A protein surface that mixes charged and oily side chains poses a double problem: a binder has to cover the oily groups without cutting the charges off from water and leaving them unpaired. The site examined here, on ribosome-binding factor A from [Eubacterium] brachy, is such a surface, and the binder is a nanobody (VHH). All structures and changes in binding are computed by a model, not measured.

Target sequence: MGRGYRAGRLGEEIRKVASELLIHQLKDPRLMTGMVGVTGVDVSADGSYATIYMSYLPVGDMDNLNVEKAKKDVIEAMEHSKGIIKREIGKHVKIRHIPELLFKYDKSLDYGRRIDELIEQVHKDEE

Starting binder: QVQLVESGGGLVQPGRSLRLSCAASGYIDRYSILAWYRQAPGKQRELVASIMSPERINYADSVKGRFTISRDNGKNTVYLQMNSLKPEDTAVYYCNVAFYDYWGQGTQVTVSS

Predicted starting complex, target first:
């Protein structure tokens, strides 16, 4: 199955692995200041890099929350956890090389477009 | 495409309770974050509560301790139990898939003394 992953499918598998870790294993306090999600993963054409798109939803006292600092702290926490994430990818996804991980904030519109594209491809395959 | 339908709103007296429901259809998985927002007249829409899993829930400070968000993973439904309602909770309540532009029509909650 290693050769059979397309970049879009690999990205979706990485999103699931990263999301599962966020829910159950990553306990860095910087991940707990708001609602943190993984909303997309783009894998480079050669499979060397995976860009994991983070999203952040501020919660609590909005007047006293430094949202930009909180968002920066989330990226730093994910960078700190990069090794754990790569190991879990290796356990659950059959690929020859684990891509290097980059963490950026997601543009929600782009991710929504990608989901629509995946649904459209499924409908074409059914025909 | 995701469609969201809110229900359970109404007119109630302060101190009473309401339970809102939101049925989602279309593509949602267990890693999607579901949220309730509200918008009072003349104000911006604000986050009330969000849930990814029972372990990952957030509340706005103004509702913490009074409101409870939950989801039924098997039914693609999210709930908002609203206890000890106050006049300042009066708003149209919307459910949403967090980080995405998928919204329902909303359900009116009016708390009037």
């Amino acid at each position: 199955m290693g050769r059979g992953y397309r970049a879009g499918r690999l990205g979706e598998e990485i999103r699931k692995v990263a999301s599962e870790l966020l829910i159950h294993q990553l306990k860095d306090p910087r991940l707990m200041t708001g609602m943190v999600g993984v909303t997309g993963v783009d894998v480079s054409a050669d499979g060397s890099y995976a860009t994991i798109y983070m999203s952040y939803l501020p919660v609590g006292d909005m007047d006293n929350l430094n949202v930009e600092k909180a968002k920066k702290d989330v990226i730093e926490a994910m960078e700190h956890s990069k090794g754990i994430i790569k190991r879990e990818i290796g356990k659950h996804v059959k690929i020859r090389h684990i891509p290097e991980l980059l963490f950026k904030y997601d543009k929600s519109l782009d991710y929504g477009r990608r989901i629509d594209e995946l649904i459209e491809q499924v409908h074409k395959d059914e025909e | 495409q995701v469609q969201l339908v809110e229900s359970g709103g109404g007119l109630v007296q302060p101190g009473r309770s309401l339970r809102l429901s939101c049925a989602a259809s279309g593509y949602i998985d267990r890693y999607s974050i579901l949220a309730w927002y509200r918008q009072a007249p003349g104000k911006q829409r604000e986050l009330v509560a969000s849930i990814m899993s029972p372990e990952r829930i957030n509340y706005a400070d103004s509702v913490k301790g009074r409101f409870t968000i939950s989801r039924d993973n098997g039914k693609n439904t999210v709930y908002l139990q609203m206890n000890s309602l106050k006049p300042e909770d009066t708003a149209v309540y919307y459910c949403n898939v967090a980080f995405y532009d998928y919204w329902g029509q909303g359900t009116q909650v009016t708390v009037s003394s």

Numbering runs sequentially along each chain and follows no antibody scheme. At the start, the binder's CDR1 loop meets a target helix, where Asp29 forms a salt bridge with Arg15 and Tyr31 lies along Lys16, Ser19, Glu20 and Ile23. CDR2 covers the target's Ile23, Met32, Met35 and Val59, while Phe99 in CDR3 rests on the strand from Ser55 to Leu57. Swapped residues always belong to the binder.

## Variant 1: positions 27 and 56

With Tyr27 to Asn and Arg56 to Lys, predicted binding improves. In CDR2, Arg56 hydrogen-bonds to the target backbone at Leu22 and Leu31 and touches Met32. Lys56 instead lies against Ile23 and Met35, which may suit its hydrocarbon stem, and the binder's Glu55 gains the target's His24. CDR1 position 27 has no lasting contact in either form. Neither swap can be credited alone, and both carry forward.

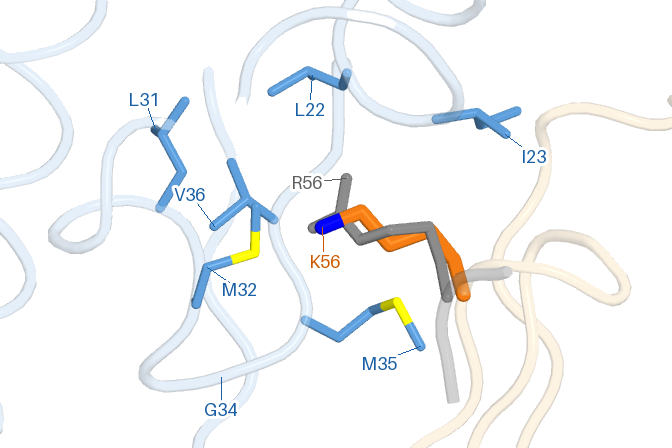
Arg56 to Lys near the target's Leu22, Ile23, Leu31, Met32 and Met35, with the old side chain gray, the new one orange and target residues blue. Each close-up shows one of several predicted models, with close polar atoms joined by dashes; the text goes by what most predictions agree on, which may be fewer bonds.

## Variant 2: positions 52, 58 and 99

The binder receives Met52 to Ile, Asn58 to Trp and Phe99 to Asp. The computed outcome for binding is an improvement. Ile52 adds the target's Met35 to its Ile23 contact, and Trp58 extends from Val59 to Gly60. Asp99 trades broad aromatic packing for a hydrogen bond to Ser55. The pose shifts, bringing the binder's Ile33 onto Val36 and Leu57. Better nonpolar coverage may explain the gain, and all three swaps are kept.

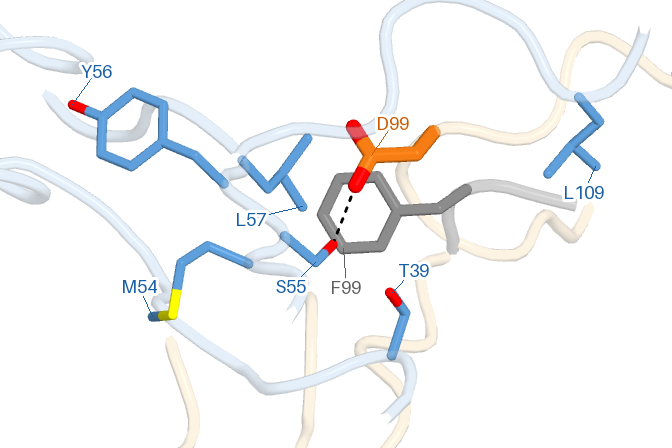
Phe99 to Asp beside the target's Thr39, Ser55, Tyr56 and Leu57.

## Variant 3: position 33

Ile33 to Leu is predicted to weaken binding relative to the best design so far. This CDR1 isoleucine rests on the target's Met35, Val36, Ser55 and Leu57, whereas leucine keeps only Met35 and Leu57. The two are isomers, so shape is the likely cause: branching close to the backbone appears to fit these strands better. Ile33 stays.

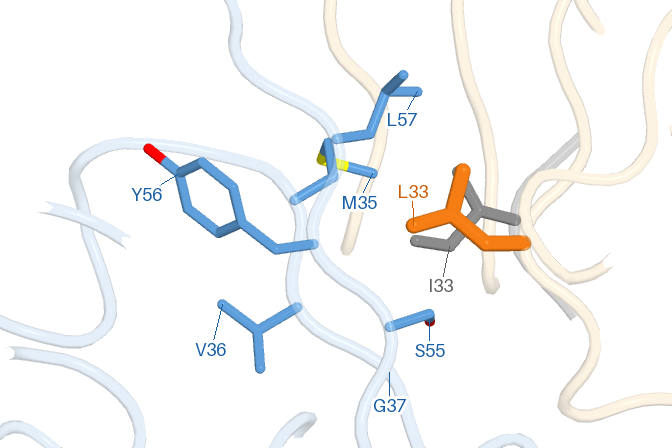
Ile33 to Leu against the target's Met35, Val36, Ser55 and Leu57.

## Variant 4: positions 29 and 51

With Asp29 to Ser and Ile51 to Val, modelled binding weakens. Neutral serine only grazes the target's Arg15 and cannot replace the salt bridge. CDR2 position 51 is marginal to Met35 either way, so the lost charge pair is the likelier cause, though it is not tested alone. Neither swap is kept.

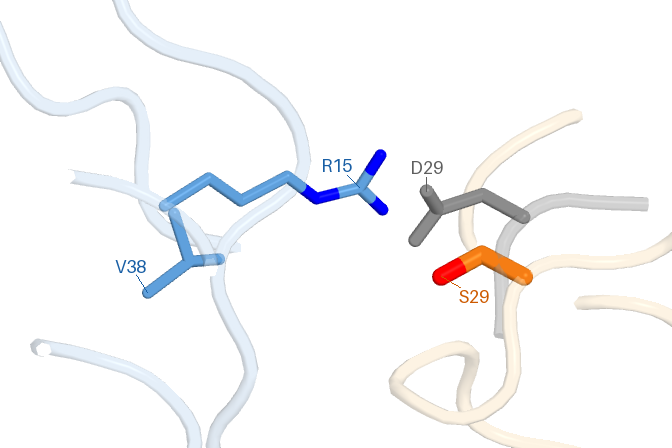
Asp29 to Ser near the target's Arg15 and Val38.

## Variant 5: position 31

The next swap is Tyr31 to Asn, and the predicted result is a decline in binding. Tyrosine spans the target helix from Arg15 to Ile23 and hydrogen-bonds to Glu20. The shorter asparagine reaches only Arg15, where it makes a hydrogen bond of its own. The pose moves and the binder's Asp29 loses its salt bridge, suggesting that the ring helps position the loop. Tyr31 stays.

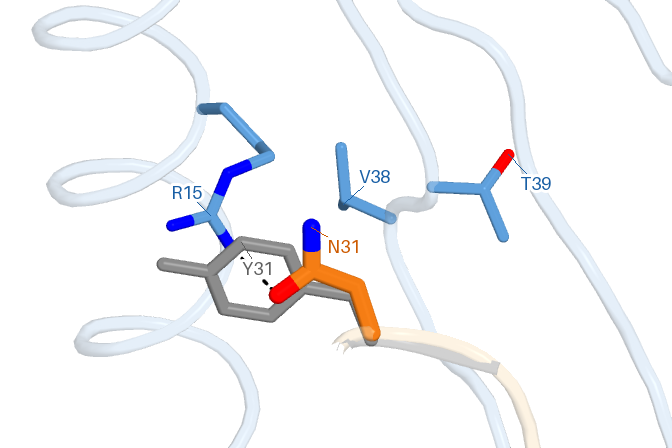
Tyr31 to Asn near the target's Arg15, Val38 and Thr39, with the old binder overlaid on the new pose.

## Variant 6: position 53

Ser53 to Asn, in CDR2, is predicted to weaken binding. Both side chains touch the target's Ile23, and the binder's Glu55 even gains a hydrogen bond to His24. The contacts do not explain the decline. Ser53 is retained.

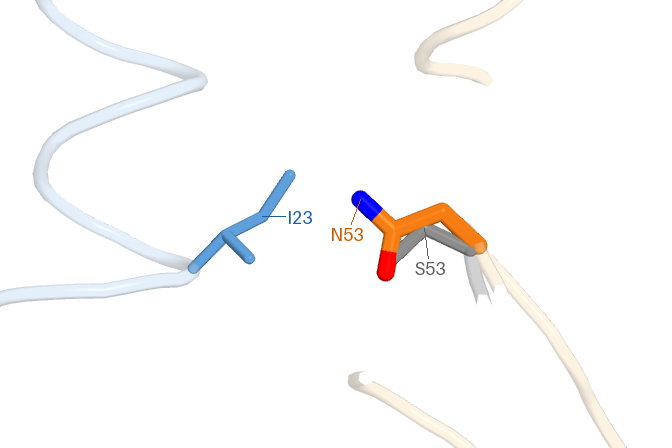
Ser53 to Asn beside the target's Ile23, with the old binder overlaid on the new pose.

## Variant 7: positions 29 and 35

With Asp29 to Glu and Ala35 to Leu, predicted binding weakens sharply. Glutamate preserves the charge but finds no stable partner, and Leu35 presses on the target's Leu57, which alanine only brushes. The pose shifts, pulling the binder's Tyr31 away from Lys16, Ser19 and its Glu20 hydrogen bond. Either larger side chain could be displacing CDR1, and both are dropped.

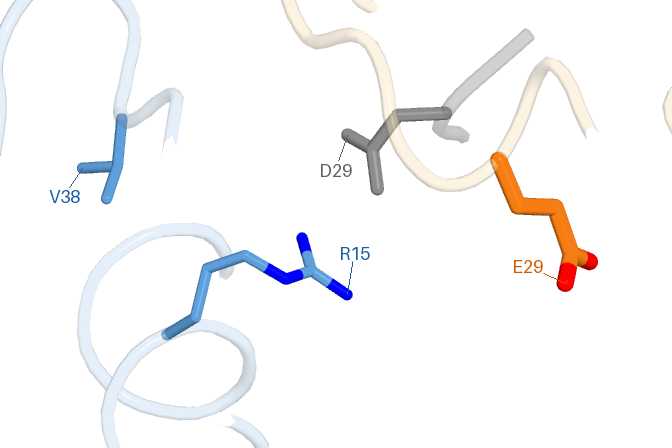
Asp29 to Glu near the target's Arg15 and Val38.

## Variant 8: positions 33, 51 and 58

The binder takes Ile33 to Ser, Ile51 to Asp and Trp58 to Phe. The computed outcome is a large decline in binding. Ser33 gives up the strand packing and merely skims the target's Thr39, Asp51 has no consistent contact, and Phe58 leaves Val59 and Gly60 for Met35. The binder adopts a different pose, plausibly because so much nonpolar surface is removed at once. None is kept.

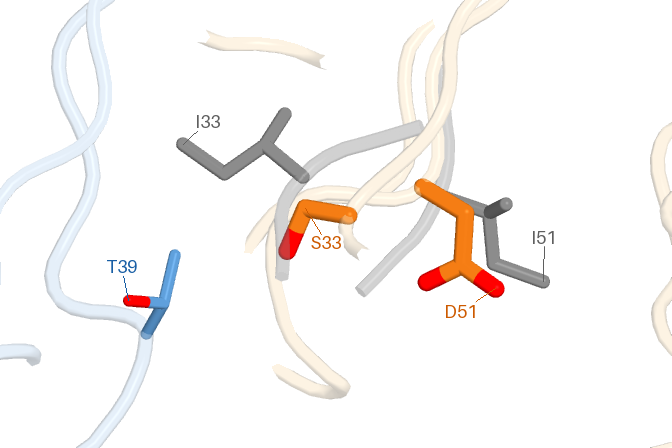
Ile33 to Ser and Ile51 to Asp with the target's Thr39, the old binder overlaid on the new pose.

## Variant 9: position 31

Tyr31 to Ile is predicted to leave binding about unchanged. Isoleucine holds none of tyrosine's helix contacts, and the binder's Asp29 loses its salt bridge. In the shifted pose, however, the binder's Arg30 meets the target's Thr39 and Gly40 and pairs with Asp42, which may compensate. A similar outcome can thus conceal a rearranged interface. The best design so far keeps Tyr31.

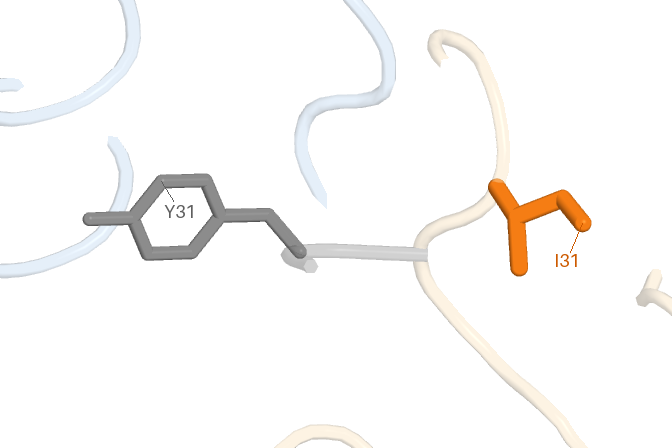
Tyr31 to Ile, with the old binder overlaid on the new pose and no target residue near enough to draw.

## Variant 10: positions 31 and 56

With Tyr31 to Thr and Lys56 to Leu, modelled binding falls steeply. Threonine retains only the target's Ser19, and Leu56, although more hydrophobic than lysine, hardly reaches Ile23 or Met35. The pose shifts, and the binder's Asp99 gains a hydrogen bond to the backbone of Tyr56, apparently too little to offset the lost packing. Both swaps are discarded.

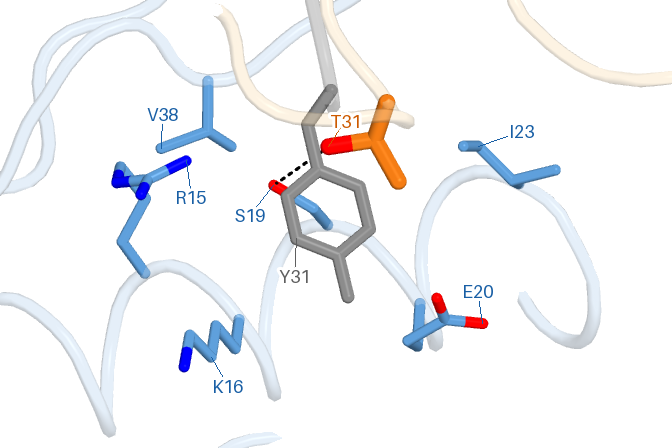
Tyr31 to Thr along the target's Arg15, Lys16, Ser19, Glu20 and Ile23.

## Variant 11: position 58

A single change is made, Trp58 to Asp, and the predicted outcome is a decline in binding. Aspartate still touches the target's Val59 but not Gly60, and the binder's Ile33 loses Val36. A small charged group is probably poor cover for this nonpolar loop, with no partner to repay the water it sheds. Trp58 stays.

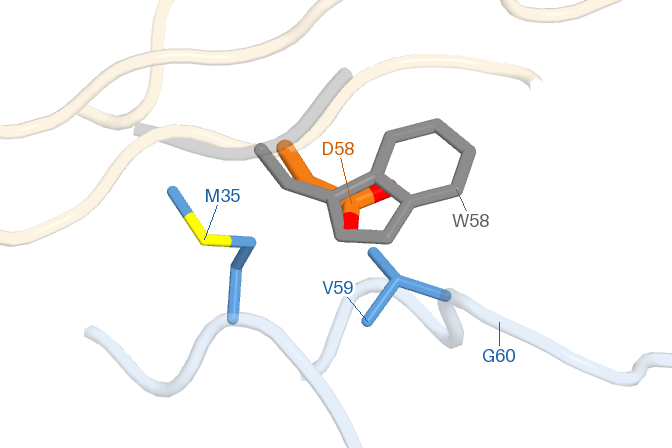
Trp58 to Asp near the target's Met35, Val59 and Gly60.

## Variant 12: position 32

Ser32 to Ile, in CDR1, is predicted to strengthen binding. Serine only skirts the target's Arg15, whereas isoleucine packs against Leu118 on the C-terminal helix. The binder's Asp29 also reaches Leu118, and framework Val2 meets Ile119 and Glu120. Trp58 loses Gly60 and Asp99 loses its Ser55 hydrogen bond, so neither contact seems essential. The gain probably comes from engaging another hydrophobic patch, and Ile32 carries forward.

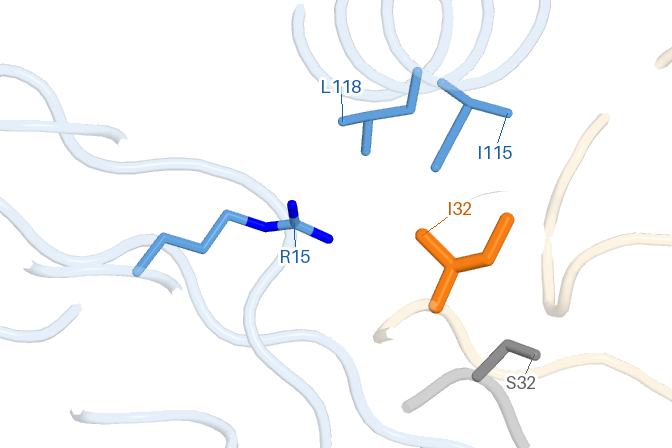
Ser32 to Ile among the target's Arg15, Ile115 and Leu118.

## Variant 13: positions 31 and 51

With Tyr31 to Ala and Ile51 to Val, predicted binding drops far below that of the best design so far, which now includes Ile32. Alanine scarcely touches the target's Arg15 and Val38, while position 51 remains peripheral. As the pose moves, the binder loses the Asp29 salt bridge and Val2's hold on the C-terminal helix. The missing ring is the likelier cause. Neither swap is kept.

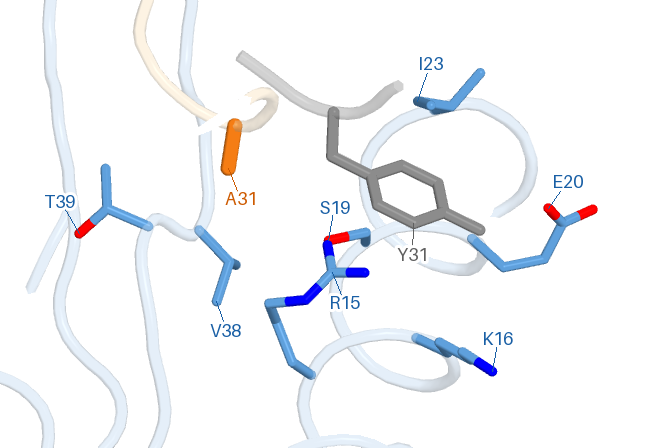
Tyr31 to Ala facing the target's Arg15, Ser19, Glu20, Ile23 and Val38.

## Variant 14: positions 26, 58 and 100

The binder receives Gly26 to Phe, Trp58 to Met and Tyr100 to Arg. The computed outcome is much weaker binding. Phe26 reaches the target's His123, and Met58 adds Gly34 and Met35 to Val59. In CDR3, however, Tyr100 packs against Ile115 and hydrogen-bonds to Asp116, whereas arginine only brushes Tyr111 and forms no salt bridge with Asp116. That loss may outweigh the additions, though the swaps are not separated. All are dropped.

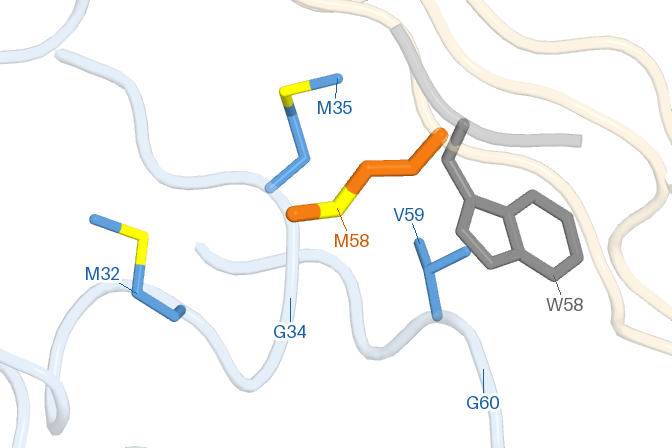
Trp58 to Met near the target's Gly34, Met35, Val59 and Gly60.

## Variant 15: positions 33, 57 and 100

Together, Ile33 to Phe, Ile57 to Met and Tyr100 to Phe are predicted to weaken binding greatly. Phe33 keeps most of the strand contacts, losing the target's Gly37, and CDR2 position 57 stays marginal. Phe100, lacking the hydroxyl, leaves Ile115 and Asp116 for Leu57. The pose shifts, costing the binder its Val2 contacts and Asp29 salt bridge. Extra bulk at 33 or the missing hydrogen bond could be responsible. None is retained.

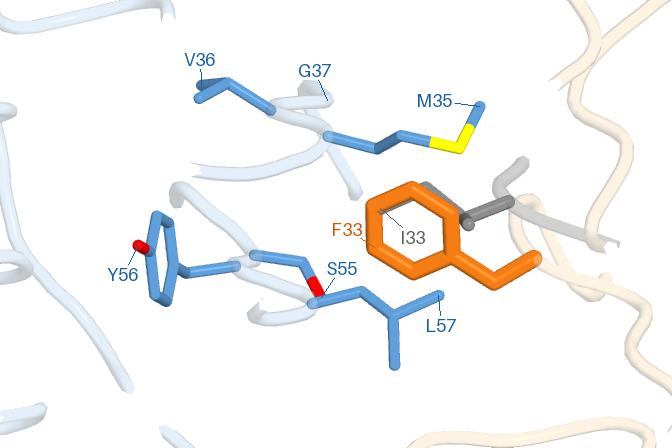
Ile33 to Phe over the target's Met35 to Gly37 and Ser55 to Leu57.

## Variant 16: position 33

With Ile33 to His, modelled binding weakens substantially. Histidine hydrogen-bonds to the target's Ser55 but loses Val36, Gly37 and Tyr56. In the altered pose, the binder's Asp99 pairs with Lys71, while Asp29 loses its salt bridge and Val2 its contacts. A flat polar ring seems a poor substitute for compact, branched hydrocarbon here. Ile33 stays.

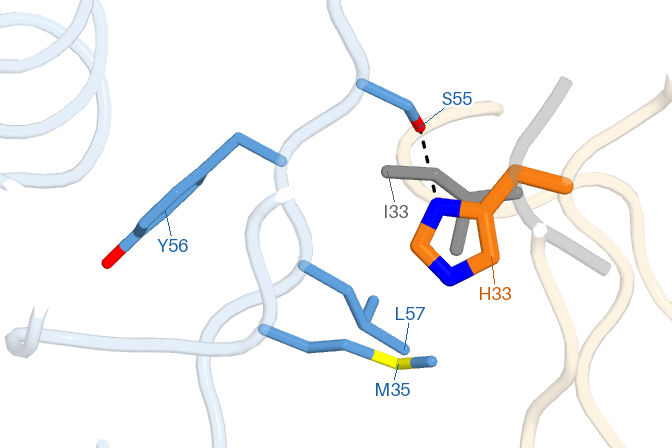
Ile33 to His by the target's Met35, Ser55, Tyr56 and Leu57, with the old binder overlaid on the new pose.

## Variant 17: positions 26 and 52

The swaps are Gly26 to Ser and Ile52 to Pro, and the predicted outcome is a severe decline in binding. Before the change, Gly26 lies at the edge of the target's Ile119, and Ile52 bridges Ile23 and Met35. The variant has no reliable pose, so new contacts cannot be assigned. Removing glycine and adding proline both restrict the backbone, and either might distort a loop. Both are discarded.

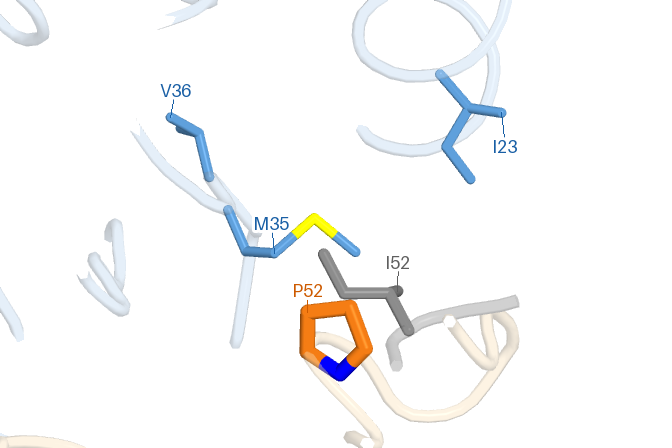
Ile52 to Pro near the target's Ile23, Met35 and Val36.

## Variant 18: positions 27 and 58

Asn27 to Tyr with Trp58 to Leu is predicted to weaken binding. Asn27 by now touches the target's Gln121, whereas the restored tyrosine only grazes Ile119. Leu58 adds Gly34 and Met35, but the binder's Val2, Tyr31 and Ile33 lose Glu120, Arg15 and Val36, respectively. These scattered losses suggest a looser fit without identifying which swap causes it. Neither is kept.

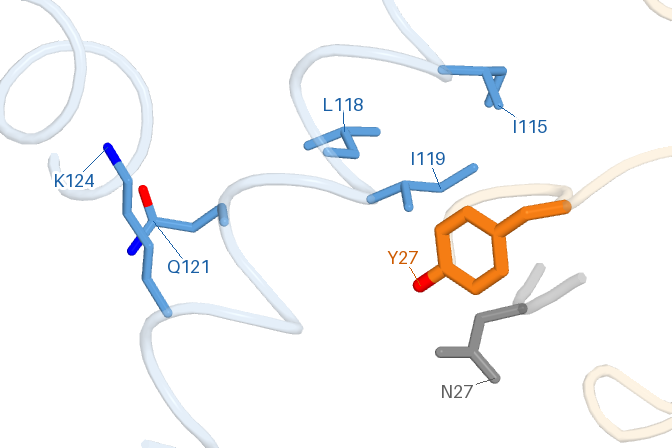
Asn27 to Tyr near the target's Leu118, Ile119 and Gln121.

## Variant 19: positions 31 and 57

With Tyr31 to Leu and Ile57 to Val, predicted binding weakens. Leucine makes no persistent contact, and position 57 remains at the fringe of the target's Met35. The pose shifts, and the binder's Arg30 pairs with Asp106, while the Asp29 salt bridge and Val2 contacts disappear. Tyrosine again appears to hold the pose in place. Both swaps are dropped.

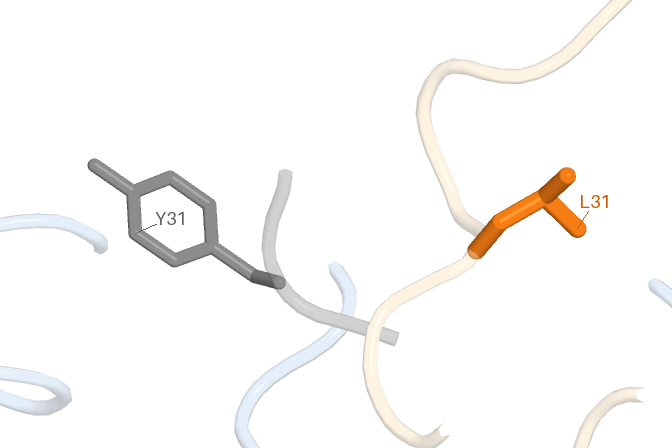
Tyr31 to Leu, with the old binder overlaid on the new pose and no target residue within drawing range.

## The resulting design

The best design overall is variant 12, which combines Tyr27 to Asn, Ser32 to Ile, Met52 to Ile, Arg56 to Lys, Asn58 to Trp and Phe99 to Asp. It is predicted to bind far better than the starting nanobody, and its interface is modelled with confidence.

Final binder: QVQLVESGGGLVQPGRSLRLSCAASGNIDRYIILAWYRQAPGKQRELVASIISPEKIWYADSVKGRFTISRDNGKNTVYLQMNSLKPEDTAVYYCNVADYDYWGQGTQVTVSS

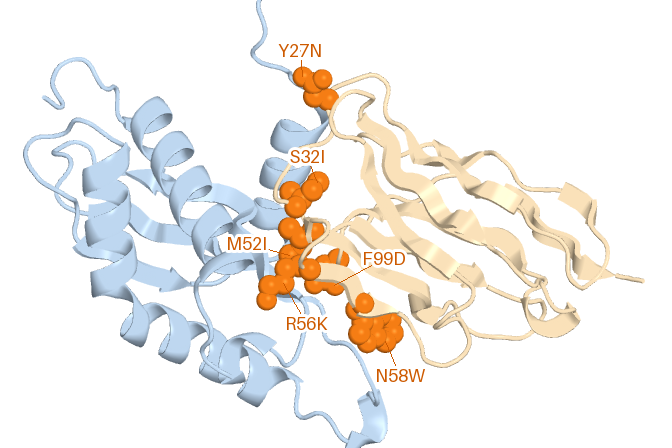
The final complex, with the target pale blue, the binder pale orange and side chains that differ from the start as orange spheres.

## What the target wants

The predictions favor well-fitted hydrophobic side chains, with CDR1 at the center of the interface. Isoleucine at binder position 33 covers the target strands around Met35 and Leu57, and isoleucine at 32 reaches Leu118. Tyrosine at 31 spans the helix from Arg15 to Ile23 and hydrogen-bonds to Glu20. Every replacement there shifts the pose, and only isoleucine breaks even. Aspartate at 29 supplies the salt bridge to Arg15.

In CDR2, the predictions favor a large aromatic at 58 over the target's Val59, with Ile52, Ser53 and Lys56 around Ile23. The binder's Tyr100 and Val2 engage the C-terminal helix, with Tyr100 hydrogen-bonding to Asp116. Support for the residues at 27, 29, 52, 56, 99 and 100 comes only from combined swaps, and Val2 is never varied.

The models discourage reshaping position 33 or making it polar, shrinking 31 to a small side chain, and placing asparagine at 53 or aspartate at 58. Proline at 52 and extra bulk at 35 are also suspect. An added hydrogen bond or salt bridge is rarely predicted to repay lost packing on this target.